Client: Which surface of the sulfur carrier protein ThiS from Halobiforma does this nanobody cover?

Consultant: An acidic patch formed by a helix and its neighbouring loops. All structures and binding effects here are computed estimates that still await experimental confirmation.

Client: The target sequence is: MQLECVFFGPFRDAVGEKTVHHEVEADRDADRVTVGTLLADLEATYPDLEGELLADDGTATAGDTVVTVDERNVTHLDGLETELDPSSVVRMIPSVYGG

The starting nanobody is: QVQLQESGGGLVMTGGSLRLSCAVSGRTHAVYAMAWFRQAPGKEREFVSGMNWRVGPTYSADSVKDRFTISRDKTKNTVYLQMNSLKPEDTAVYYCAAAPYFSEDRYSNERHYHYWGQGTQVTVSS

The predicted pose of the binder on its target:
Amino acid sequence: MQLECVFFGPFRDAVGEKTVHHEVEADRDADRVTVGTLLADLEATYPDLEGELLADDGTATAGDTVVTVDERNVTHLDGLETELDPSSVVRMIPSVYGG
Amino acid sequence: QVQLQESGGGLVMTGGSLRLSCAVSGRTHAVYAMAWFRQAPGKEREFVSGMNWRVGPTYSADSVKDRFTISRDKTKNTVYLQMNSLKPEDTAVYYCAAAPYFSEDRYSNERHYHYWGQGTQVTVSS
């Protein structure tokens, strides 16, 4: 599944681009691609993102990171369980002022 | 991509023991949760035991918690299921599963797991 991912601030620097169409390789179960799936795959793909998107135990987004799907904060959706489809636009927004 | 490969299944007598292994390969840094599920003929696939792969807590279904133990070897990227005091009711295909994040609410739900092995048959004879 290919997803439009938009990176802000330090995340943009870590990836090298503002917008990436990222391929998620969960090919046997593509209908279960979630925000959690995407964030883990991004951390595994970009070394400078490691530890920046997911909490250390993988139960939530990292504490100072905002993630939106189609301009809705995932905290108002199903969090990491929020399901994604190929039309989804996911934005990763760091807390640039420290919180 | 994450690939899972189970081994260790087979035929065992009631009261016996088996140790299942699941080798994890590919993008192993994308894995936060590991679990074992099983499916007996004609039944729904059910949760057996799982763990937070990164920080270590383990969880087991009540029906097996005193007999089955999940563990890991991070140096070999392998998760294990030690099965003791086996009963005919434990006869099933056992599946290893992995997820890219850990859900405290859904860790026992098969829909949480995005990567699955092919399964290994465990048969417990009377």
């Amino acid at each position: 599944m290919q997803l439009e991912c938009v990176f802000f601030g330090p995340f943009r620097d870590a990836v090298g681009e503002k917008t990436v169409h990222h391929e998620v390789e969960a090919d046997r179960d593509a209908d279960r691609v979630t925000v959690g799936t995407l964030l883990a795959d991004l951390e595994a793909t970009y070394p400078d993102l490691e530890g920046e998107l997911l909490a250390d135990d993988g139960t939530a987004t990292a504490g100072d990171t905002v993630v939106t799907v189609d301009e809705r904060n995932v905290t108002h959706l199903d969090g990491l369980e929020t399901e994604l489809d190929p039309s989804s636009v996911v934005r990763m927004i760091p807390s640039v002022y420290g919180g | 991509q994450v690939q899972l490969q189970e081994s260790g299944g087979g035929l065992v007598m009631t009261g016996g023991s088996l140790r299942l292994s699941c080798a994890v390969s590919g993008r192993t840094h994308a894995v936060y949760a590991m679990a074992w599920f099983r499916q007996a003929p004609g039944k729904e696939r059910e949760f057996v035991s799982g763990m937070n792969w990164r920080v270590g807590p383990t969880y087991s279904a009540d029906s097996v918690k005193d007999r089955f133990t999940i563990s890991r070897d991070k140096t070999k990227n392998t998760v294990y299921l030690q099965m003791n005091s086996l009963k005919p009711e434990d006869t099933a295909v056992y599946y290893c599963a992995a997820a890219p994040y850990f859900s405290e609410d859904r860790y026992s739900n098969e829909r949480h797991y995005h990567y699955w092995g092919q399964g290994t048959q465990v048969t417990v004879s009377s």

Numbering is sequential along each chain, with no antibody scheme. I'm tempted to drop the nanobody mutant with Y32->T, R54->K and H114->F. Would I miss a better binder?

Consultant: Yes, keep it; it is predicted to bind better and becomes the parent sequence. In CDR3, H114 hydrogen-bonds to target T37, whereas F114 lies against target A30, R32 and T37, plausibly a good setting for a nonpolar ring. In CDR1, the smaller T32 keeps target G58 but gives up L54, D57 and a hydrogen bond to E43. CDR2 position 54 only grazes target D56 either way. No single mutation can take the credit.

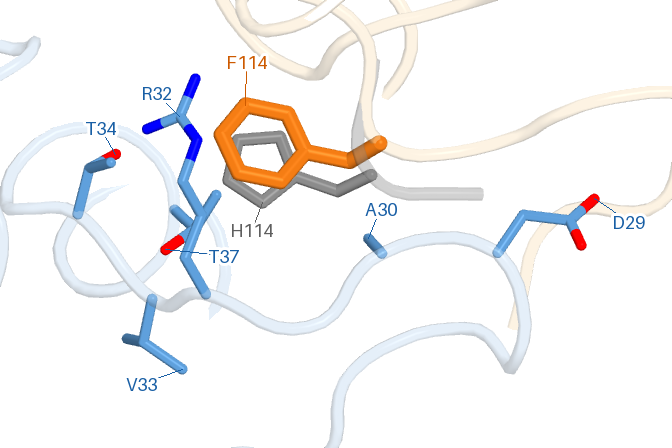
H114->F near target A30, R32 and T37, with the old side chain gray, the new one orange and target residues blue. Only one of the repeated predictions is pictured each time, with dashes for its possible hydrogen bonds; the description keeps to bonds found in a majority of the models.

Client: Any binding benefit from T32->Q, P100->G and Y115->D?

Consultant: None; predicted binding is far worse, with no reliable placement on the target. In the parent sequence, T32 touches target G58, P100 rests on target T37, and Y115 has no stable contact. Glycine may loosen CDR3 where proline stiffens it.

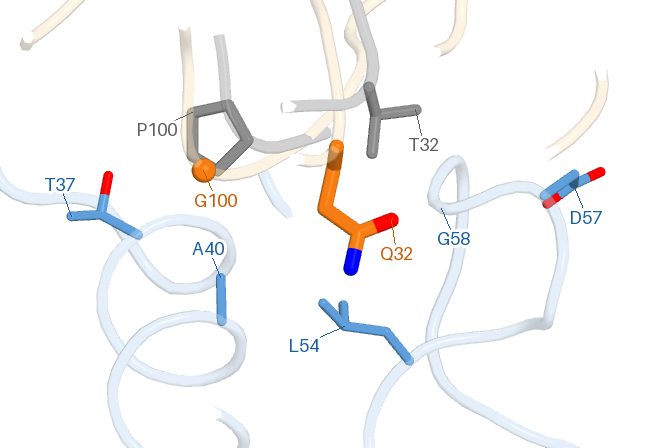
P100->G and T32->Q near target T37, A40 and G58.

Client: Do T32->A, Y101->D and Y115->L tend to improve or spoil binding?

Consultant: They spoil it badly in the prediction, leaving the pose uncertain. The nanobody's Y101 hydrogen-bonds to target T34 and E81 and nestles against G36, L80 and E81. Aspartate would put a negative charge beside that glutamate, though the other mutations may contribute.

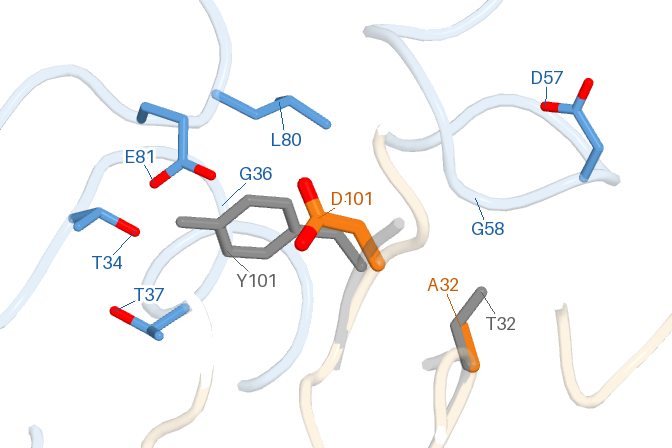
Y101->D and T32->A overlaid on the parent sequence's pose, near target T34, G58 and E81.

Client: Would dropping F102->L mean missing a better binder?

Consultant: No, drop it; predicted binding declines steeply and no dependable complex emerges. F102 sits against target T59 and shares a backbone hydrogen bond with target G58. Leucine has the same backbone, so the ring probably helps hold the loop in position.

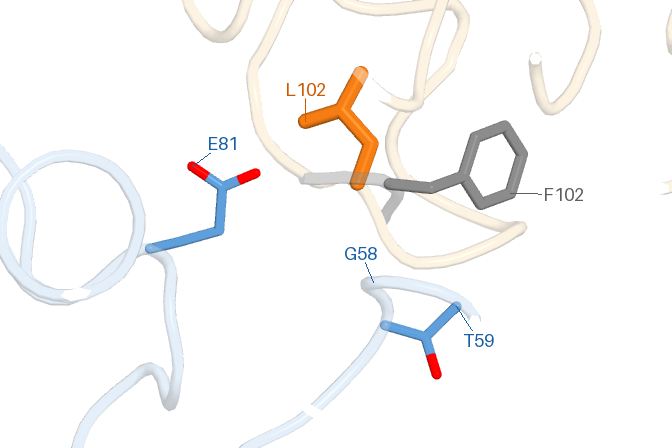
F102->L overlaid on the parent sequence's pose, near target G58 and T59.

Client: Any benefit from F114->L?

Consultant: None. It's a predicted liability. Phenylalanine covers target A30, R32 and T37, while leucine only brushes target D27 and T37. The nanobody's R27 gains a hydrogen bond to the backbone of target D41, apparently too little to compensate. Hydrophobicity alone seems insufficient at 114.

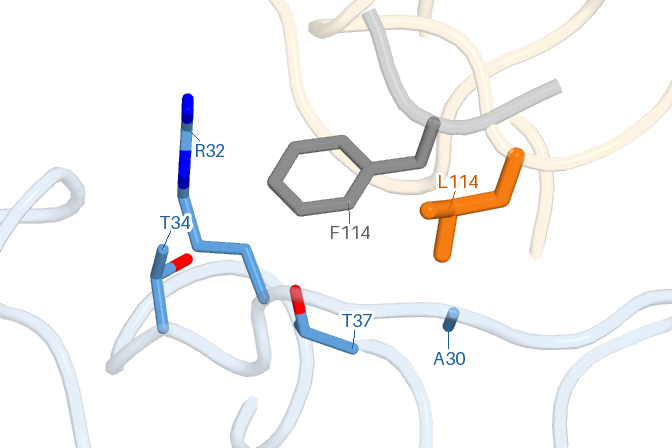
F114->L near target A30, R32 and T37.

Client: Do K54->S, R111->Q and Y115->I improve or spoil binding?

Consultant: They are expected to spoil it severely, and the docking becomes unreliable. K54 and Y115 contribute little direct contact. R111, in CDR3, has a backbone hydrogen bond with target R32, but also brings two positive charges close. Removing that repulsion sounds helpful, yet this combination shows no gain.

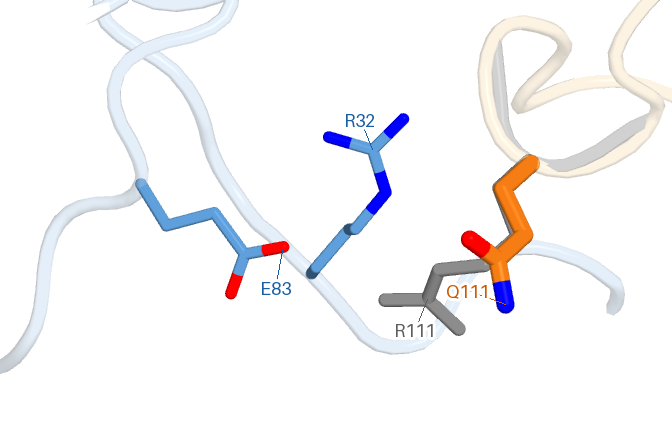
R111->Q overlaid on the parent sequence's pose, near target R32 and E83.

Client: I'm inclined to drop K54->P with Y101->S and R111->Y. Would I miss anything?

Consultant: No; modelled binding falls sharply, without a trustworthy pose. Serine keeps a hydroxyl but probably cannot span target T34 and E81 as tyrosine does. Proline could also distort CDR2, so the cause is unresolved.

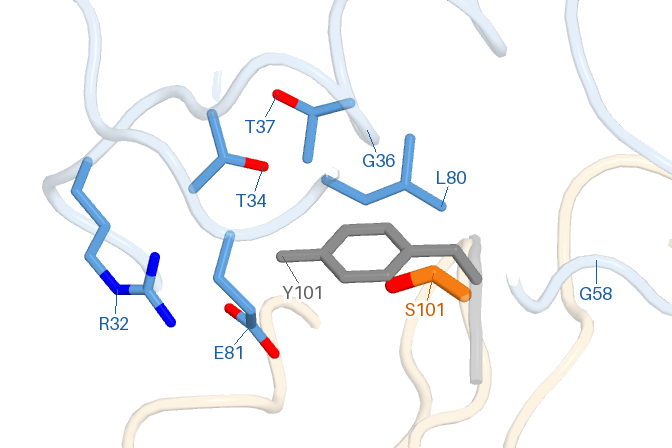
Y101->S overlaid on the parent sequence's pose, near target T34, L80 and E81.

Client: Any benefit from Y101->V alone?

Consultant: None; it's a large predicted liability, with no convincing binding mode. This isolates position 101. Valine's side chain cannot hydrogen-bond to target T34 or E81, and is probably too short to cover G36 and L80.

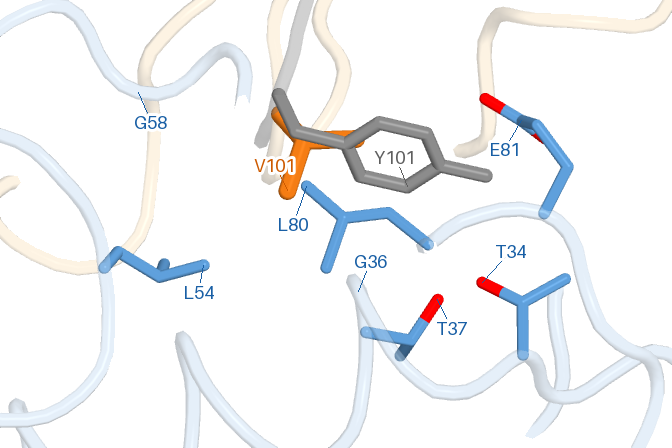
Y101->V near target T34, G36, L80 and E81.

Client: Which way do T32->I, R111->G and Y115->F move binding?

Consultant: Far downward in the model, which cannot settle on a complex. Isoleucine adds bulk where T32 meets target G58, and glycine may slacken the backbone that bonds to target R32. Both are only possibilities.

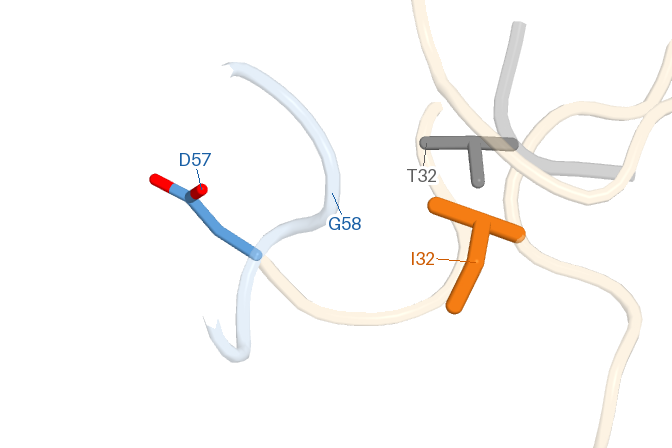
T32->I near target D57 and G58.

Client: If I drop K54->R with Y101->T and Y115->T, do I lose a better binder?

Consultant: No; computed binding is much weaker and the placement doubtful. The starting nanobody already accommodates R54, so I suspect position 101, where threonine lacks tyrosine's reach toward target T34 and E81.

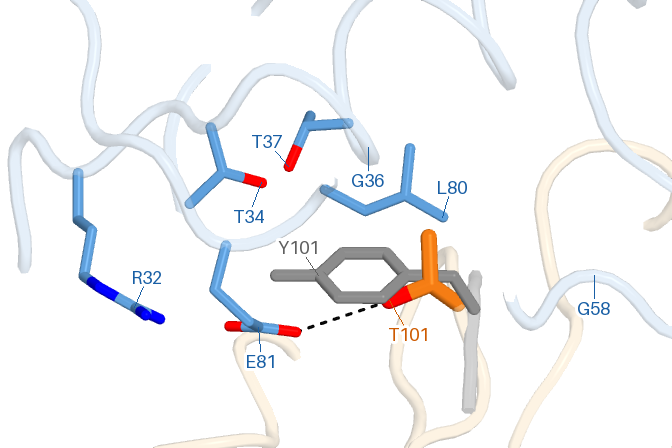
Y101->T near target T34, L80 and E81.

Client: Any benefit from P57->E?

Consultant: Yes, a predicted benefit, and this mutant becomes the parent sequence. Neither side chain at this CDR2 position holds a contact with the target, but the nanobody's K54 now rests against target D57. Releasing the proline may let the loop adjust, an indirect effect.

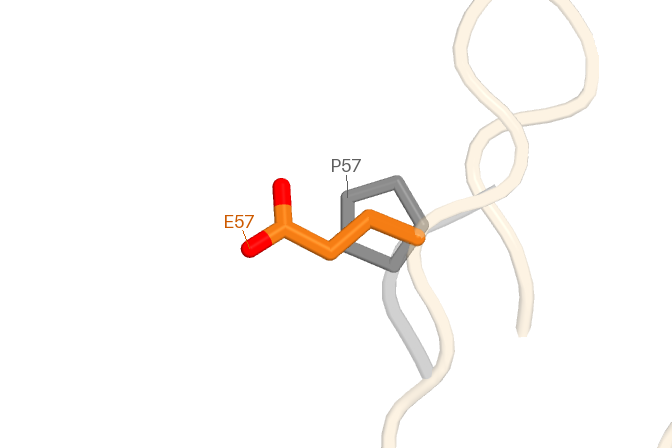
P57->E, with no target residue close enough to be drawn.

Client: Does K54->G tend to improve or spoil binding?

Consultant: It is predicted to spoil it greatly, leaving no credible pose. Glycine removes the side chain lying on target D57, takes a positive charge away from an acidic loop and adds flexibility. Any of these could matter.

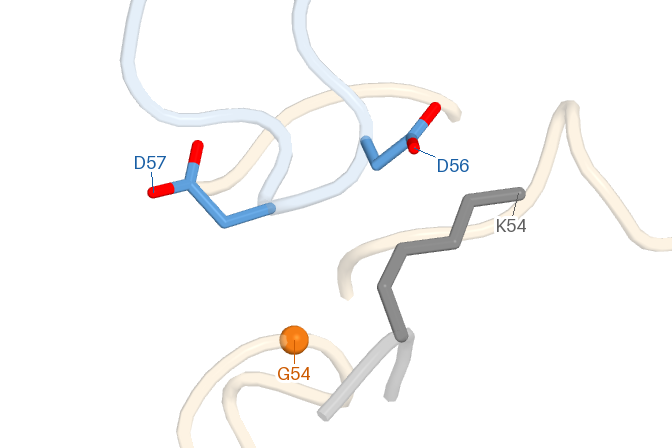
K54->G near target D56 and D57.

Client: I'm tempted to drop P100->S with Y101->L and S103->P. Would that cost me a better binder?

Consultant: No; expected binding plunges and the orientation is unresolved. P100 now touches target T37 and A40, while Y101 and S103 both hydrogen-bond to target E81. Leucine and proline lack those hydroxyls, and moving a proline may reshape CDR3.

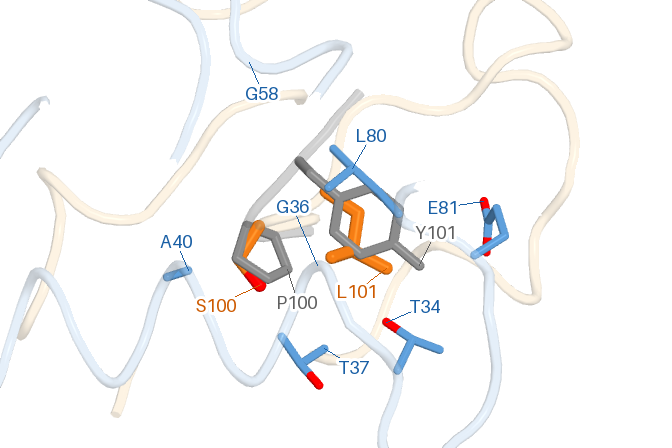
Y101->L and P100->S overlaid on the parent sequence's pose, near target T37, A40 and E81.

Client: Any benefit from R27->V with S103->E?

Consultant: None. The pair is a major predicted liability, with no secure placement. In CDR1, R27 forms a salt bridge with target D41 and leans on A44. Valine cannot pair charges, and glutamate at 103 would face target E81. Both look ill-suited to an acidic surface.

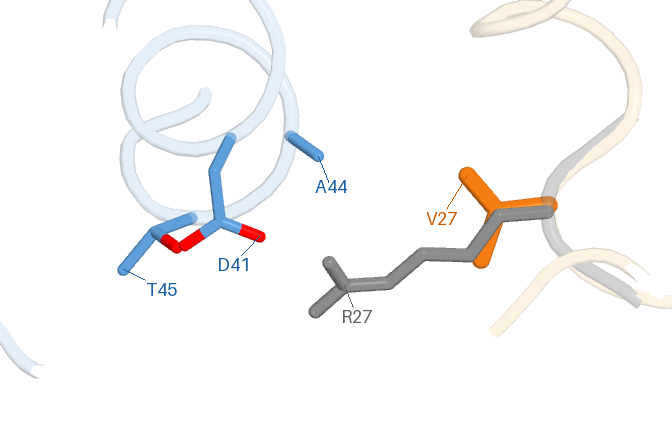
R27->V near target D41 and A44.

Client: Do N52->S, V55->Y and Y101->F help or harm binding?

Consultant: The model has them harming it greatly, with the pose in doubt. N52 hydrogen-bonds to the backbone of target D57, and V55 lies against that residue; serine may fall short and tyrosine may crowd it. F101 keeps the ring without the hydroxyl, but this mutant cannot isolate that loss.

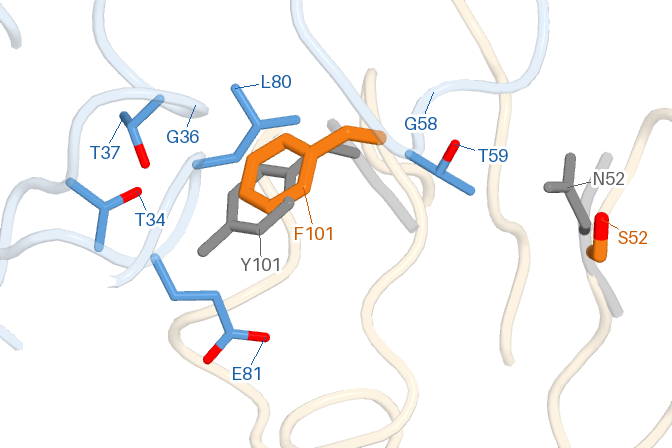
Y101->F and N52->S near target T34, G58 and E81.

Client: Would dropping H29->Y with Y115->N mean missing a better binder?

Consultant: Yes, keep it; predicted binding is far better, making it the parent sequence. In CDR1, H29 touches target A44, whereas Y29 has no lasting contact. Y115, by now resting on target D27, becomes an asparagine that just skims it, and the nanobody's framework W116 gains contact with target D29. The smaller neighbour may make room for the tryptophan, but the contacts hardly explain so large a gain, and neither mutation is isolated.

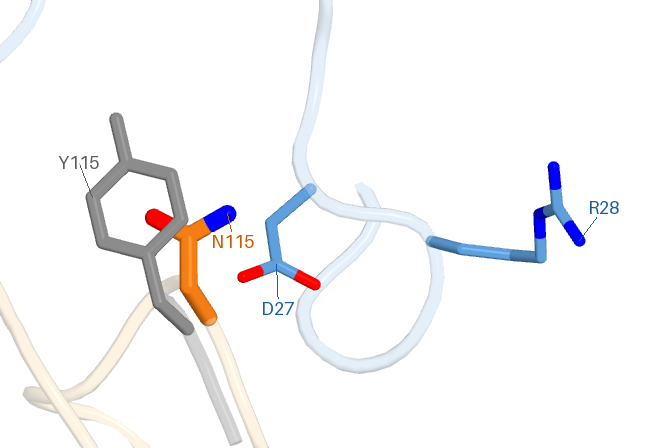
Y115->N near target D27 and R28.

Client: Any benefit from F102->D with Y113->V?

Consultant: None; predicted binding is far poorer, with no well-defined complex. Y113 only grazes target A30. Aspartate at 102 replaces the ring on target T59 with a negative charge near an acidic loop, which makes it the likelier culprit.

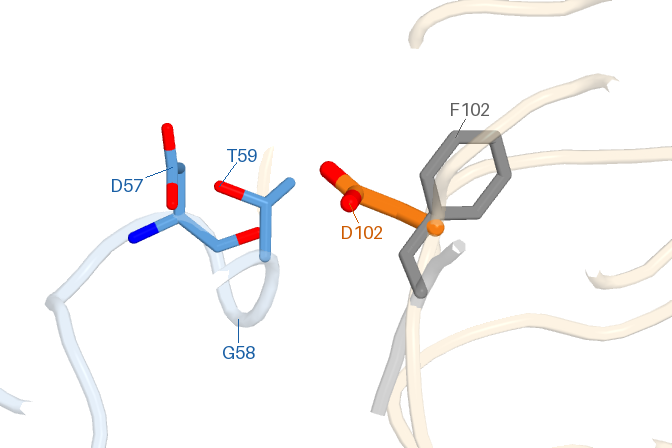
F102->D overlaid on the parent sequence's pose, near target D57, G58 and T59.

Client: Does F114->L improve or spoil binding in this parent sequence?

Consultant: It is predicted to spoil it, this time severely. F114 now spans target D27, A30, R32, T34 and T37; leucine merely brushes R28 and T37. Although W116 picks up target R28, P100 loses target T37, E104 loses target T59, and H112 loses its hydrogen bond to target E81. The ring seems to seat much of CDR3.

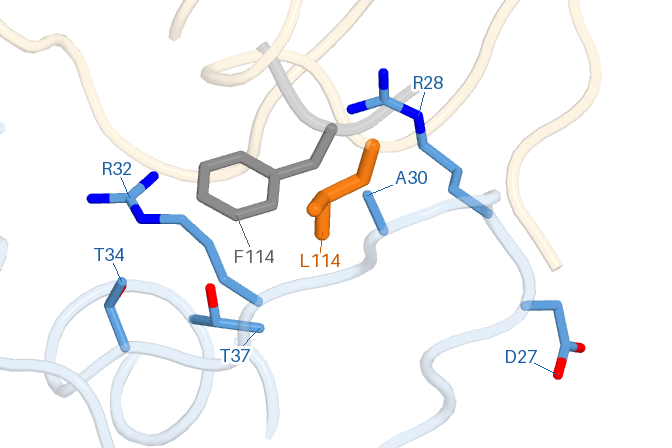
F114->L near target A30, R32, T34 and T37.

Client: Which design is best overall?

Consultant: The one carrying H29->Y, Y32->T, R54->K, P57->E, H114->F and Y115->N. It is predicted to bind far better than the start, with a confidently modelled interface.

Its sequence is: QVQLQESGGGLVMTGGSLRLSCAVSGRTYAVTAMAWFRQAPGKEREFVSGMNWKVGETYSADSVKDRFTISRDKTKNTVYLQMNSLKPEDTAVYYCAAAPYFSEDRYSNERHYFNWGQGTQVTVSS

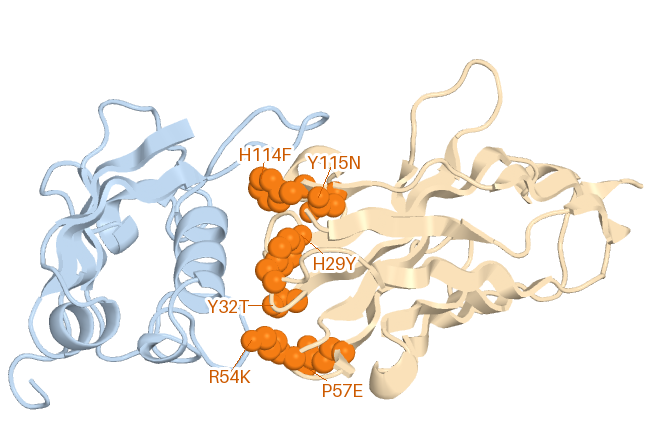
The final complex, with the target pale blue, the nanobody pale orange and side chains that differ from the start as orange spheres.

Client: So what does this target want from a binder?

Consultant: The predictions favor three aromatic anchors in CDR3: Y101 bonding to target T34 and E81, F102 on target G58 and T59, and F114 over target A30, R32 and T37. Each suffers when swapped alone for an aliphatic residue. They also favor lysine over glycine at 54, beside target D57, glutamate over proline at 57, and Y29 together with N115.

With less certainty, they support keeping R27 paired with target D41, N52 and V55 at target D57, and P100 on target T37. Avoid shrinking the anchors, and be wary of glycines in contacting loops or acidic side chains facing target E81.